Design review of a minibinder against the ribonuclease P protein component from Microthrixaceae

The starting design is a 64-residue minibinder that lays a strand and a helix against its target, the protein component of ribonuclease P from Microthrixaceae.

Target sequence: MPSSQGSRPPVGLTWRLTGRQAFHSLRRAGRKGHSGPVTVISAPSSAARPRVAFALSRKVGTAVTRNLIRRRLRALMSEAEQQGRLPINDYLIVGAPAITTLSYPQLRDHLSAAVRSANRPRSGVAR

Starting binder sequence: QEDWNIEYYDEDGKLLDLNFELEVNKKGEVVSVTAYYEGEGELSEEQKSEAIDVMLSVLEIINQ

Predicted starting complex, target first:
Amino acid sequence: MPSSQGSRPPVGLTWRLTGRQAFHSLRRAGRKGHSGPVTVISAPSSAARPRVAFALSRKVGTAVTRNLIRRRLRALMSEAEQQGRLPINDYLIVGAPAITTLSYPQLRDHLSAAVRSANRPRSGVAR
Amino acid sequence: QEDWNIEYYDEDGKLLDLNFELEVNKKGEVVSVTAYYEGEGELSEEQKSEAIDVMLSVLEIINQ
Repeated sequence: MPSSQGSRPPVGLTWRLTGRQAFHSLRRAGRKGHSGPVTVISAPSSAARPRVAFALSRKVGTAVTRNLIRRRLRALMSEAEQQGRLPINDYLIVGAPAITTLSYPQLRDHLSAAVRSANRPRSGVAR
Repeated sequence: QEDWNIEYYDEDGKLLDLNFELEVNKKGEVVSVTAYYEGEGELSEEQKSEAIDVMLSVLEIINQ
């Protein structure tokens, strides 16, 4: 399939969650948002751009199916960043098996809701 | 046993798309982790060790 390969940066370079320390930070400081089969954990990051990692139960399906789901999720996260809707944090996206039943628009809606929920301002500040 | 796939990048920027098979004892403690790598090339023992550490961190996050 032809594409605009020569001018496009590699997928994932600006979205890479790397190293044990980033996952330690997600564990220590991460906040969860849920929508349908999508869970998002978001934590503060020292990186200049949002970074994303994926965890899928193997019950989701074959490697081919899991790769498709990750590609859709990555595309949706990239779309959110390009539109200015994605805070600069580290993200772990967790997918339950039912995620395979979603159309692309349904996946977009659930992912967007889970991201907003994970990034929701703290509500404990009293007036 | 709950089995997971995690996609992340090591510190050299290599994409790690690993499957993990866990054994848990009667106390709920993980006693064995086996990682399956189906990508190109082979992982060093250091890369395998890092991947297992990342997986254990992810499991703690999921089970919080």

The binder's first strand and the loop before it pair with the target's backbone, D3, N5 and E7 hydrogen bonding to target R58, L56 and F54. Binder W4 lies across target A55, L56, S57 and V94. On the binder's helix, V54, S57 and V58 gather around target F23, while D53 and E60 form salt bridges with target R20 and R27.

All structures and binding changes here are computed, not measured. Each variant edits the baseline, the best binder so far.

Consider E38Q/I62V, which is predicted to worsen binding greatly. Binder E38 has no steady target contact at this stage, whereas I62 rests on target V94. Valine may leave that spot underfilled, but the variant yields no reliable pose in which to check.

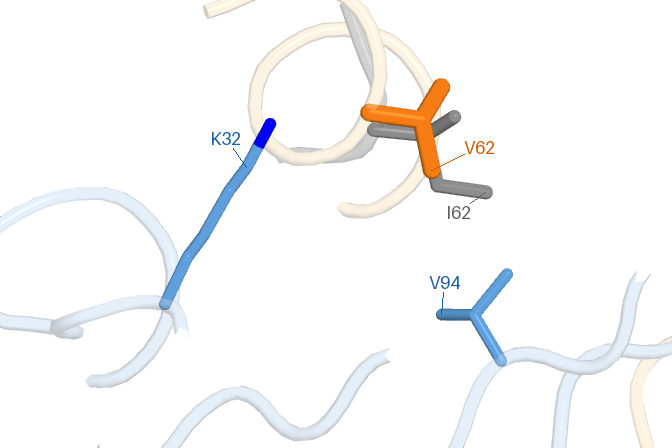
Binder edit I62V near target K32 and V94, with the old side chain gray, the new one orange and target residues blue. Each close-up shows one of several predicted models, with close polar atoms joined by dashes; only those that persist from model to model count as bonds in the text.

V54M/V58Y in the binder is expected to lower affinity sharply. Both valines touch target F23, and V58 also meets target L92. The larger replacements plausibly crowd this patch, though the model cannot place the variant with confidence.

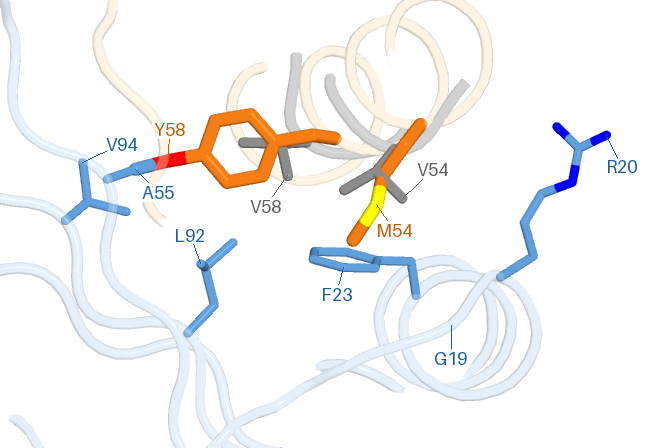
Binder edits V54M and V58Y with target F23, L92 and V94.

Relative to the baseline, D17E/E50L is predicted to bind worse. Binder D17 has no lasting contact, and E50 only grazes target G19 and R20. Removing an acid near arginine could hurt, but these sparse contacts and an uncertain new pose explain little.

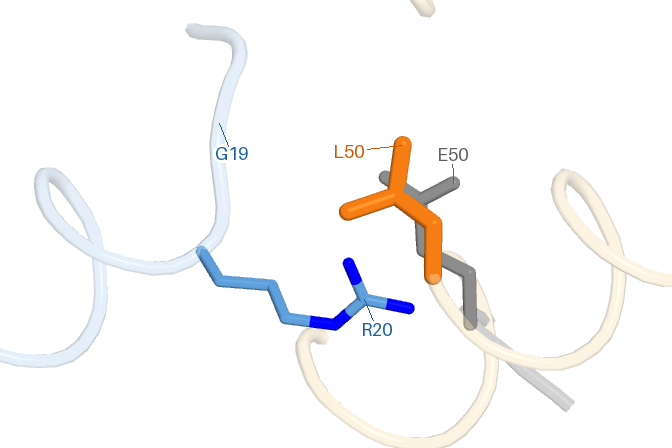
Binder edit E50L beside target G19 and R20.

Modelled binding after W4D/I61Y is much weaker, and no dependable pose emerges. Aspartate cannot cover the surface that binder W4 does, and tyrosine may fit poorly where I61 nestles among target L26, R27, I41 and L92. Either could be responsible.

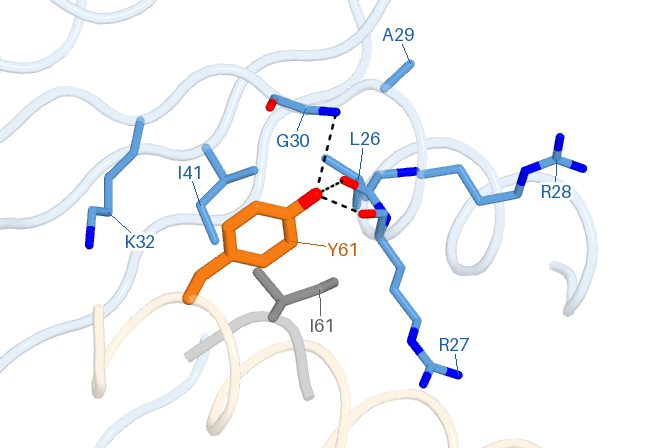
Binder edit I61Y among target L26, R27, K32 and I41.

Introduced into the baseline, I6L/Y9E/E60Q produces a large predicted gain in binding. Binder Y9 simply leans on target R16, while E9 adds a salt bridge to it, a hydrogen bond to target S7 and a backbone hydrogen bond to target T18. Binder L6 still touches target A55, and Q60 trades the salt bridge with target R27 for a hydrogen bond. Elsewhere, binder L15 reaches target R16, although E7 loses its backbone bond. Pairing an acid with arginine is the likeliest benefit, but it is not tested alone. All three edits enter the baseline.

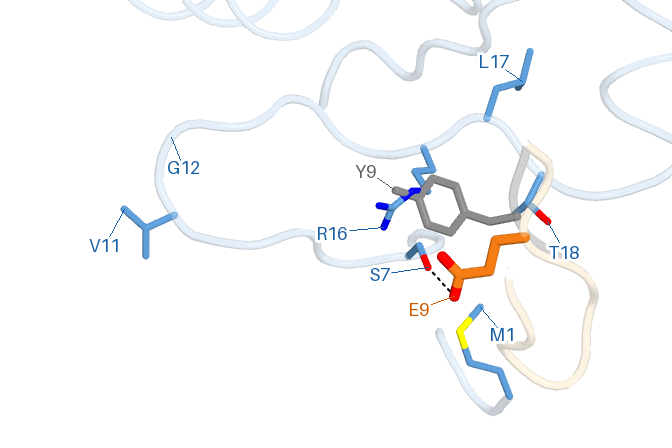
Binder edit Y9E with target S7, R16 and T18.

Consider L6E/E50D, which in the model worsens binding greatly. Binder D50 gains a salt bridge with target R20, but position 6 loses target A55 and the binder adopts a different pose. A charge probably suits that small hydrophobic contact poorly.

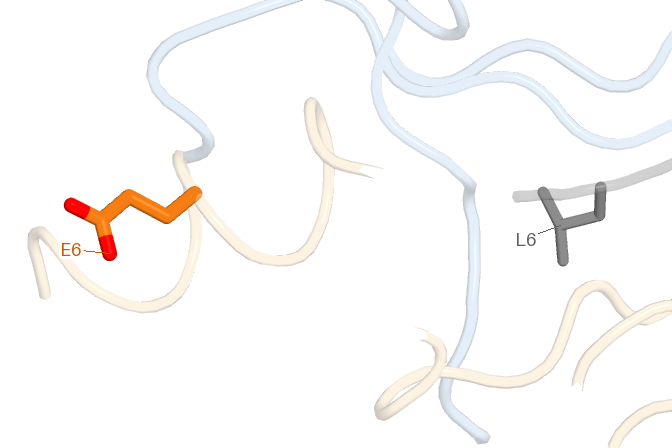
Binder edit L6E, with the old binder laid onto the new pose and no target residue close enough to draw.

E7Q/D10R/Q64M is expected to lower affinity substantially. Binder Q7 hydrogen bonds to target F54 and N67 but gives up the salt bridge with target R74. Binder R10 only skims target T18, and M64 settles against target K32. Removing two acids and adding arginine against so basic a surface may outweigh the new contacts.

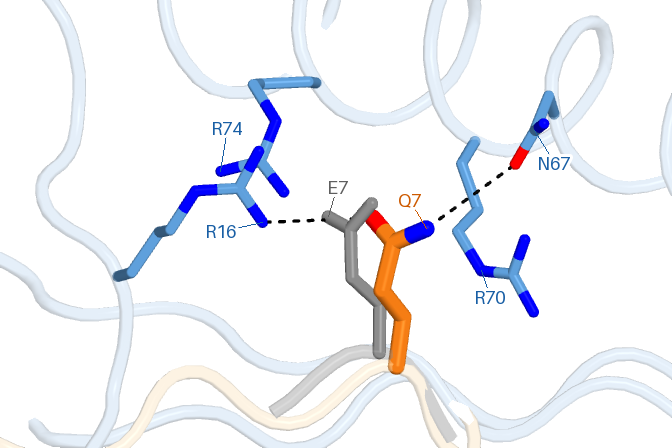
Binder edit E7Q with target R16, N67, R70 and R74.

Relative to the baseline, D53Y/Q60Y is predicted to bind far worse. Binder Y53 gains a hydrogen bond to target H24 but forfeits the salt bridge with target R20. Binder Y60 touches target R27 without glutamine's hydrogen bond. The rings appear to be poor substitutes for those polar interactions.

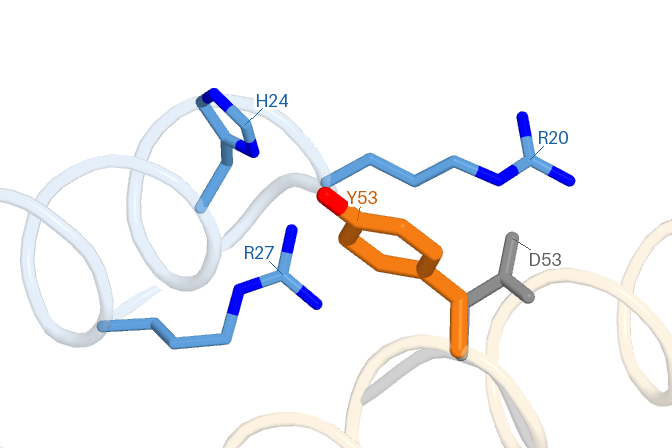
Binder edit D53Y with target R20, H24 and R27.

Computed binding after D3Q/I61E is much weaker, with no trustworthy pose. The edits remove an acid beside target R58 and put one into the largely hydrophobic site around target L26, I41 and L92. Burying a charge there is probably costly.

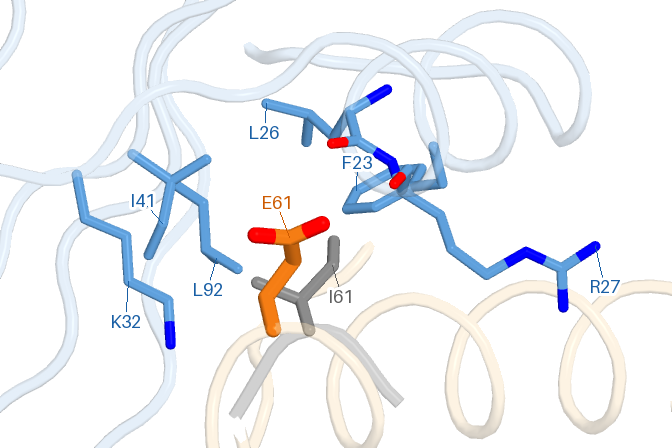
Binder edit I61E among target L26, R27, I41 and L92.

Introduced into the baseline, D3F/I61L produces a predicted loss in binding. Binder F3 keeps the backbone bond to target R58 but offers it no opposite charge. Binder L61 keeps isoleucine's contacts except target I41, so side-chain shape may matter too.

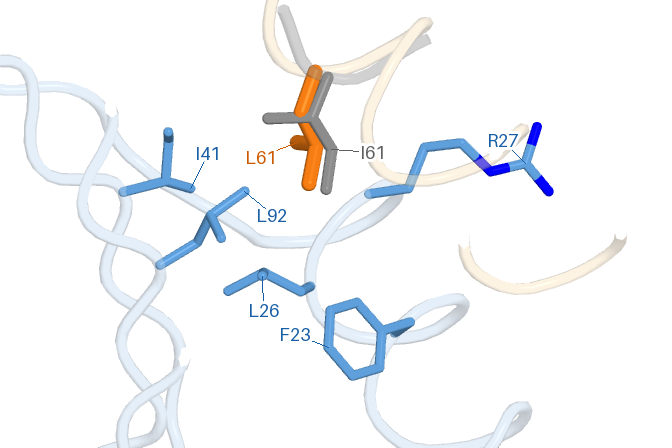
Binder edit I61L among target L26, R27, I41 and L92.

Consider N5D/Q60E, which is predicted to worsen binding. Binder D5 retains its backbone bond and forms salt bridges with target R66 and R70, while E60 regains one with target R27. These contacts look favorable and do not explain the loss.

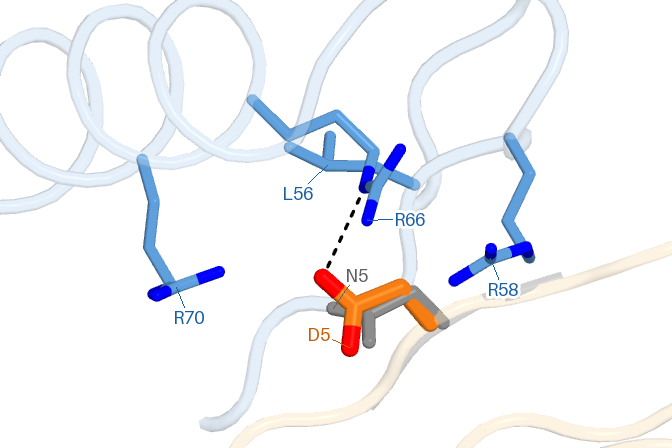
Binder edit N5D with target L56, R66 and R70.

N5L/L6Y in the binder is expected to lower affinity greatly. Binder L5 loses the backbone bond to target L56 and the hydrogen bond to target R70. Position 6 moves from target A55 to target F23, which binder Y8 no longer touches. Together the edits seem to unseat the strand.

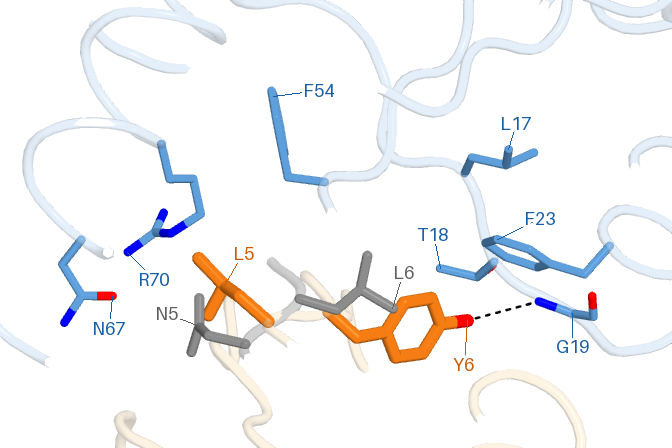
Binder edits N5L and L6Y near target F23, F54 and R70, with the old binder laid onto the new pose.

Relative to the baseline, E50H/S57Y binds far worse in the model. Binder H50 reaches target L17 and T18, while position 57 leaves target F23 for target L26 and R27. Binder Y8 and E9 lose hydrogen bonds to target G19 and T18, suggesting that the new rings disturb the surrounding fit.

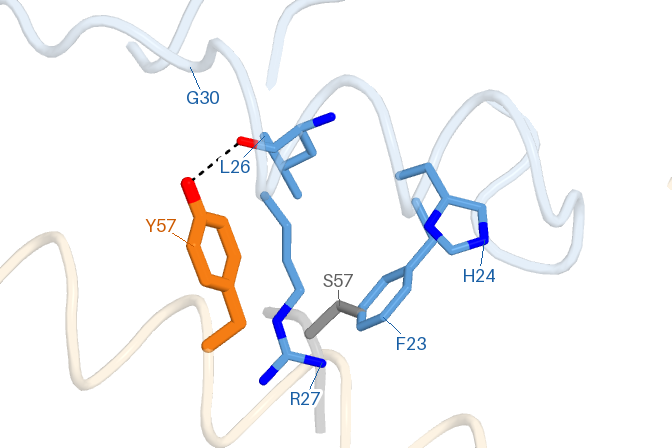
Binder edit S57Y with target F23, L26 and R27.

Predicted binding after Y37K/E46K is stronger, and both edits join the baseline. Neither lysine contacts the target steadily, and of the old residues only E46 brushes it, at target R20. Binder W4 regains target A55 and E7 its backbone bond to target F54, while binder Y8 loses target T18 and G19. The benefit may be indirect, and the contacts leave its cause unclear.

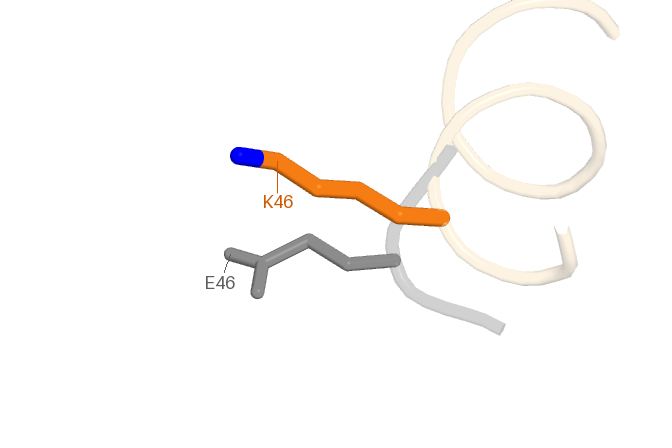
Binder edit E46K, with no target residue close enough to draw.

Introduced into the baseline, D17N/Q60E produces a computed gain in binding and is carried forward. Binder N17 gives up the salt bridge that D17 by now makes with target R70, and E60 restores the one with target R27. Because Q60E also appears in a losing variant with N5D, the partner edit or the changed baseline presumably makes the difference.

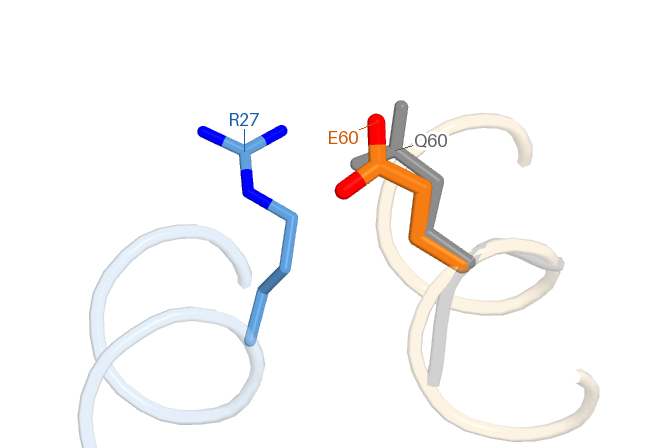
Binder edit Q60E beside target R27.

Consider D3M/E11Y/Q64E, which is predicted to worsen binding severely. Binder M3 holds the backbone bond to target R58, but Y11 loses a salt bridge with target R20, and E64 loses hydrogen bonds to target R27 and K32. The salt bridge from binder E9 to target R16 also goes. These polar losses probably add up.

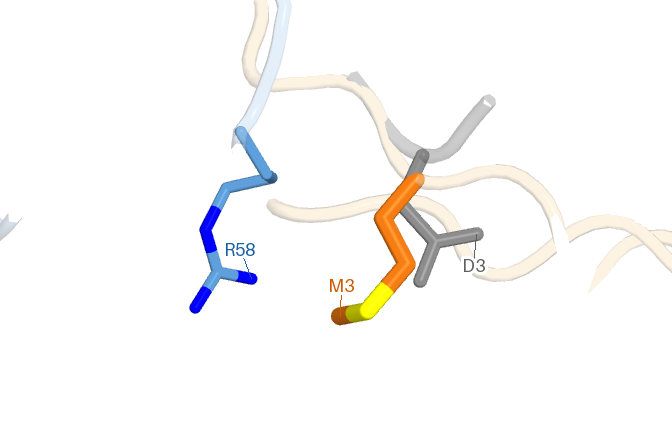
Binder edit D3M beside target R58.

E11Q/L15I/I62V is expected to lower affinity sharply. Binder I15 and V62 keep their partners, target R16 for the former and target K32 and V94 for the latter. However, Q11 loses the salt bridge with target R20, and binder E9 lets go of target R16. Lost charge pairing is a plausible cause, though the smaller valine may contribute.

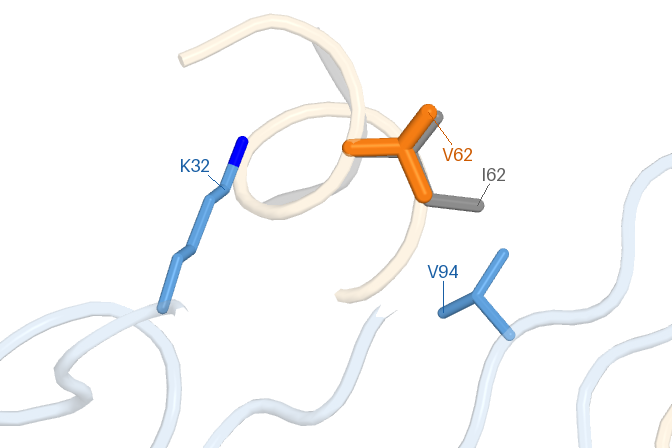
Binder edit I62V with target K32 and V94.

Relative to the baseline, D3Y/W4Y/I62Y is predicted to bind far worse. Binder Y3 and Y62 keep the old contacts, but Y4 retains only target S57, losing target A55, L56 and V94. Binder E7 also loses its backbone bond, and E9 its salt bridge. Tyrosine may be too small to brace the strand as tryptophan does.

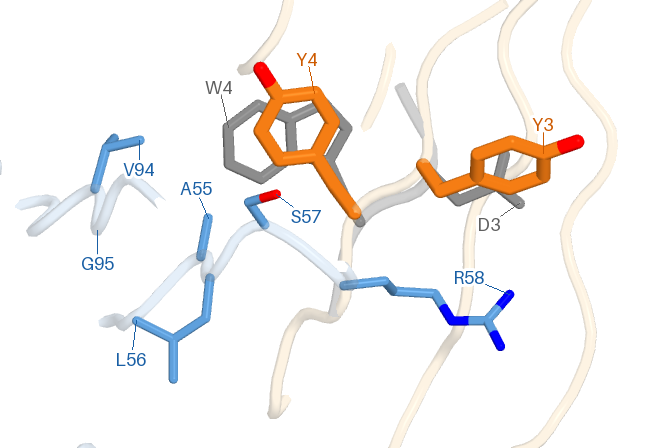
Binder edits W4Y and D3Y with target A55, L56, S57, R58 and V94.

The best design overall carries I6L/Y9E/D17N/Y37K/E46K, with position 60 back at glutamate. It is predicted to bind far better than the start, and its interface is modelled with confidence.

Final binder sequence: QEDWNLEYEDEDGKLLNLNFELEVNKKGEVVSVTAYKEGEGELSEKQKSEAIDVMLSVLEIINQ

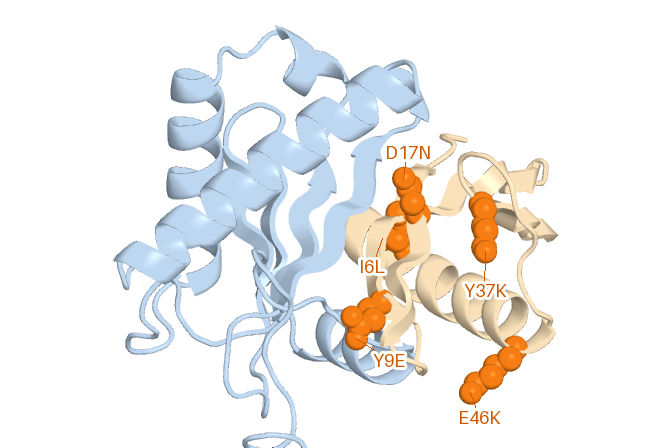
The final complex, with the target pale blue, the binder pale orange and side chains that differ from the start as orange spheres.

The predictions favor a binder that pairs with the target's strand and surrounds closely fitted hydrophobic contacts with acids. Every variant combines edits, so preferences at single positions are inferences. Along the binder's strand, they point to tryptophan at 4, asparagine at 5 and leucine or isoleucine at 6. On its helix, they point to compact V54, S57 and V58 around target F23, with isoleucine at 61 and 62 against target I41 and V94.

The favored acids sit at binder 3 near target R58, at 7 for target R70 and R74, at 9 for target R16, at 11 and 53 for target R20, and probably at 60 for target R27. More negative charge is not always better, since the best design has neutral residues at 5 and 17 and lysines away from the interface. The predictions argue against charges at hydrophobic binder positions 4, 6 and 61, new aromatic rings on the helix's contact face, and removing the acids that face target R20 and R74.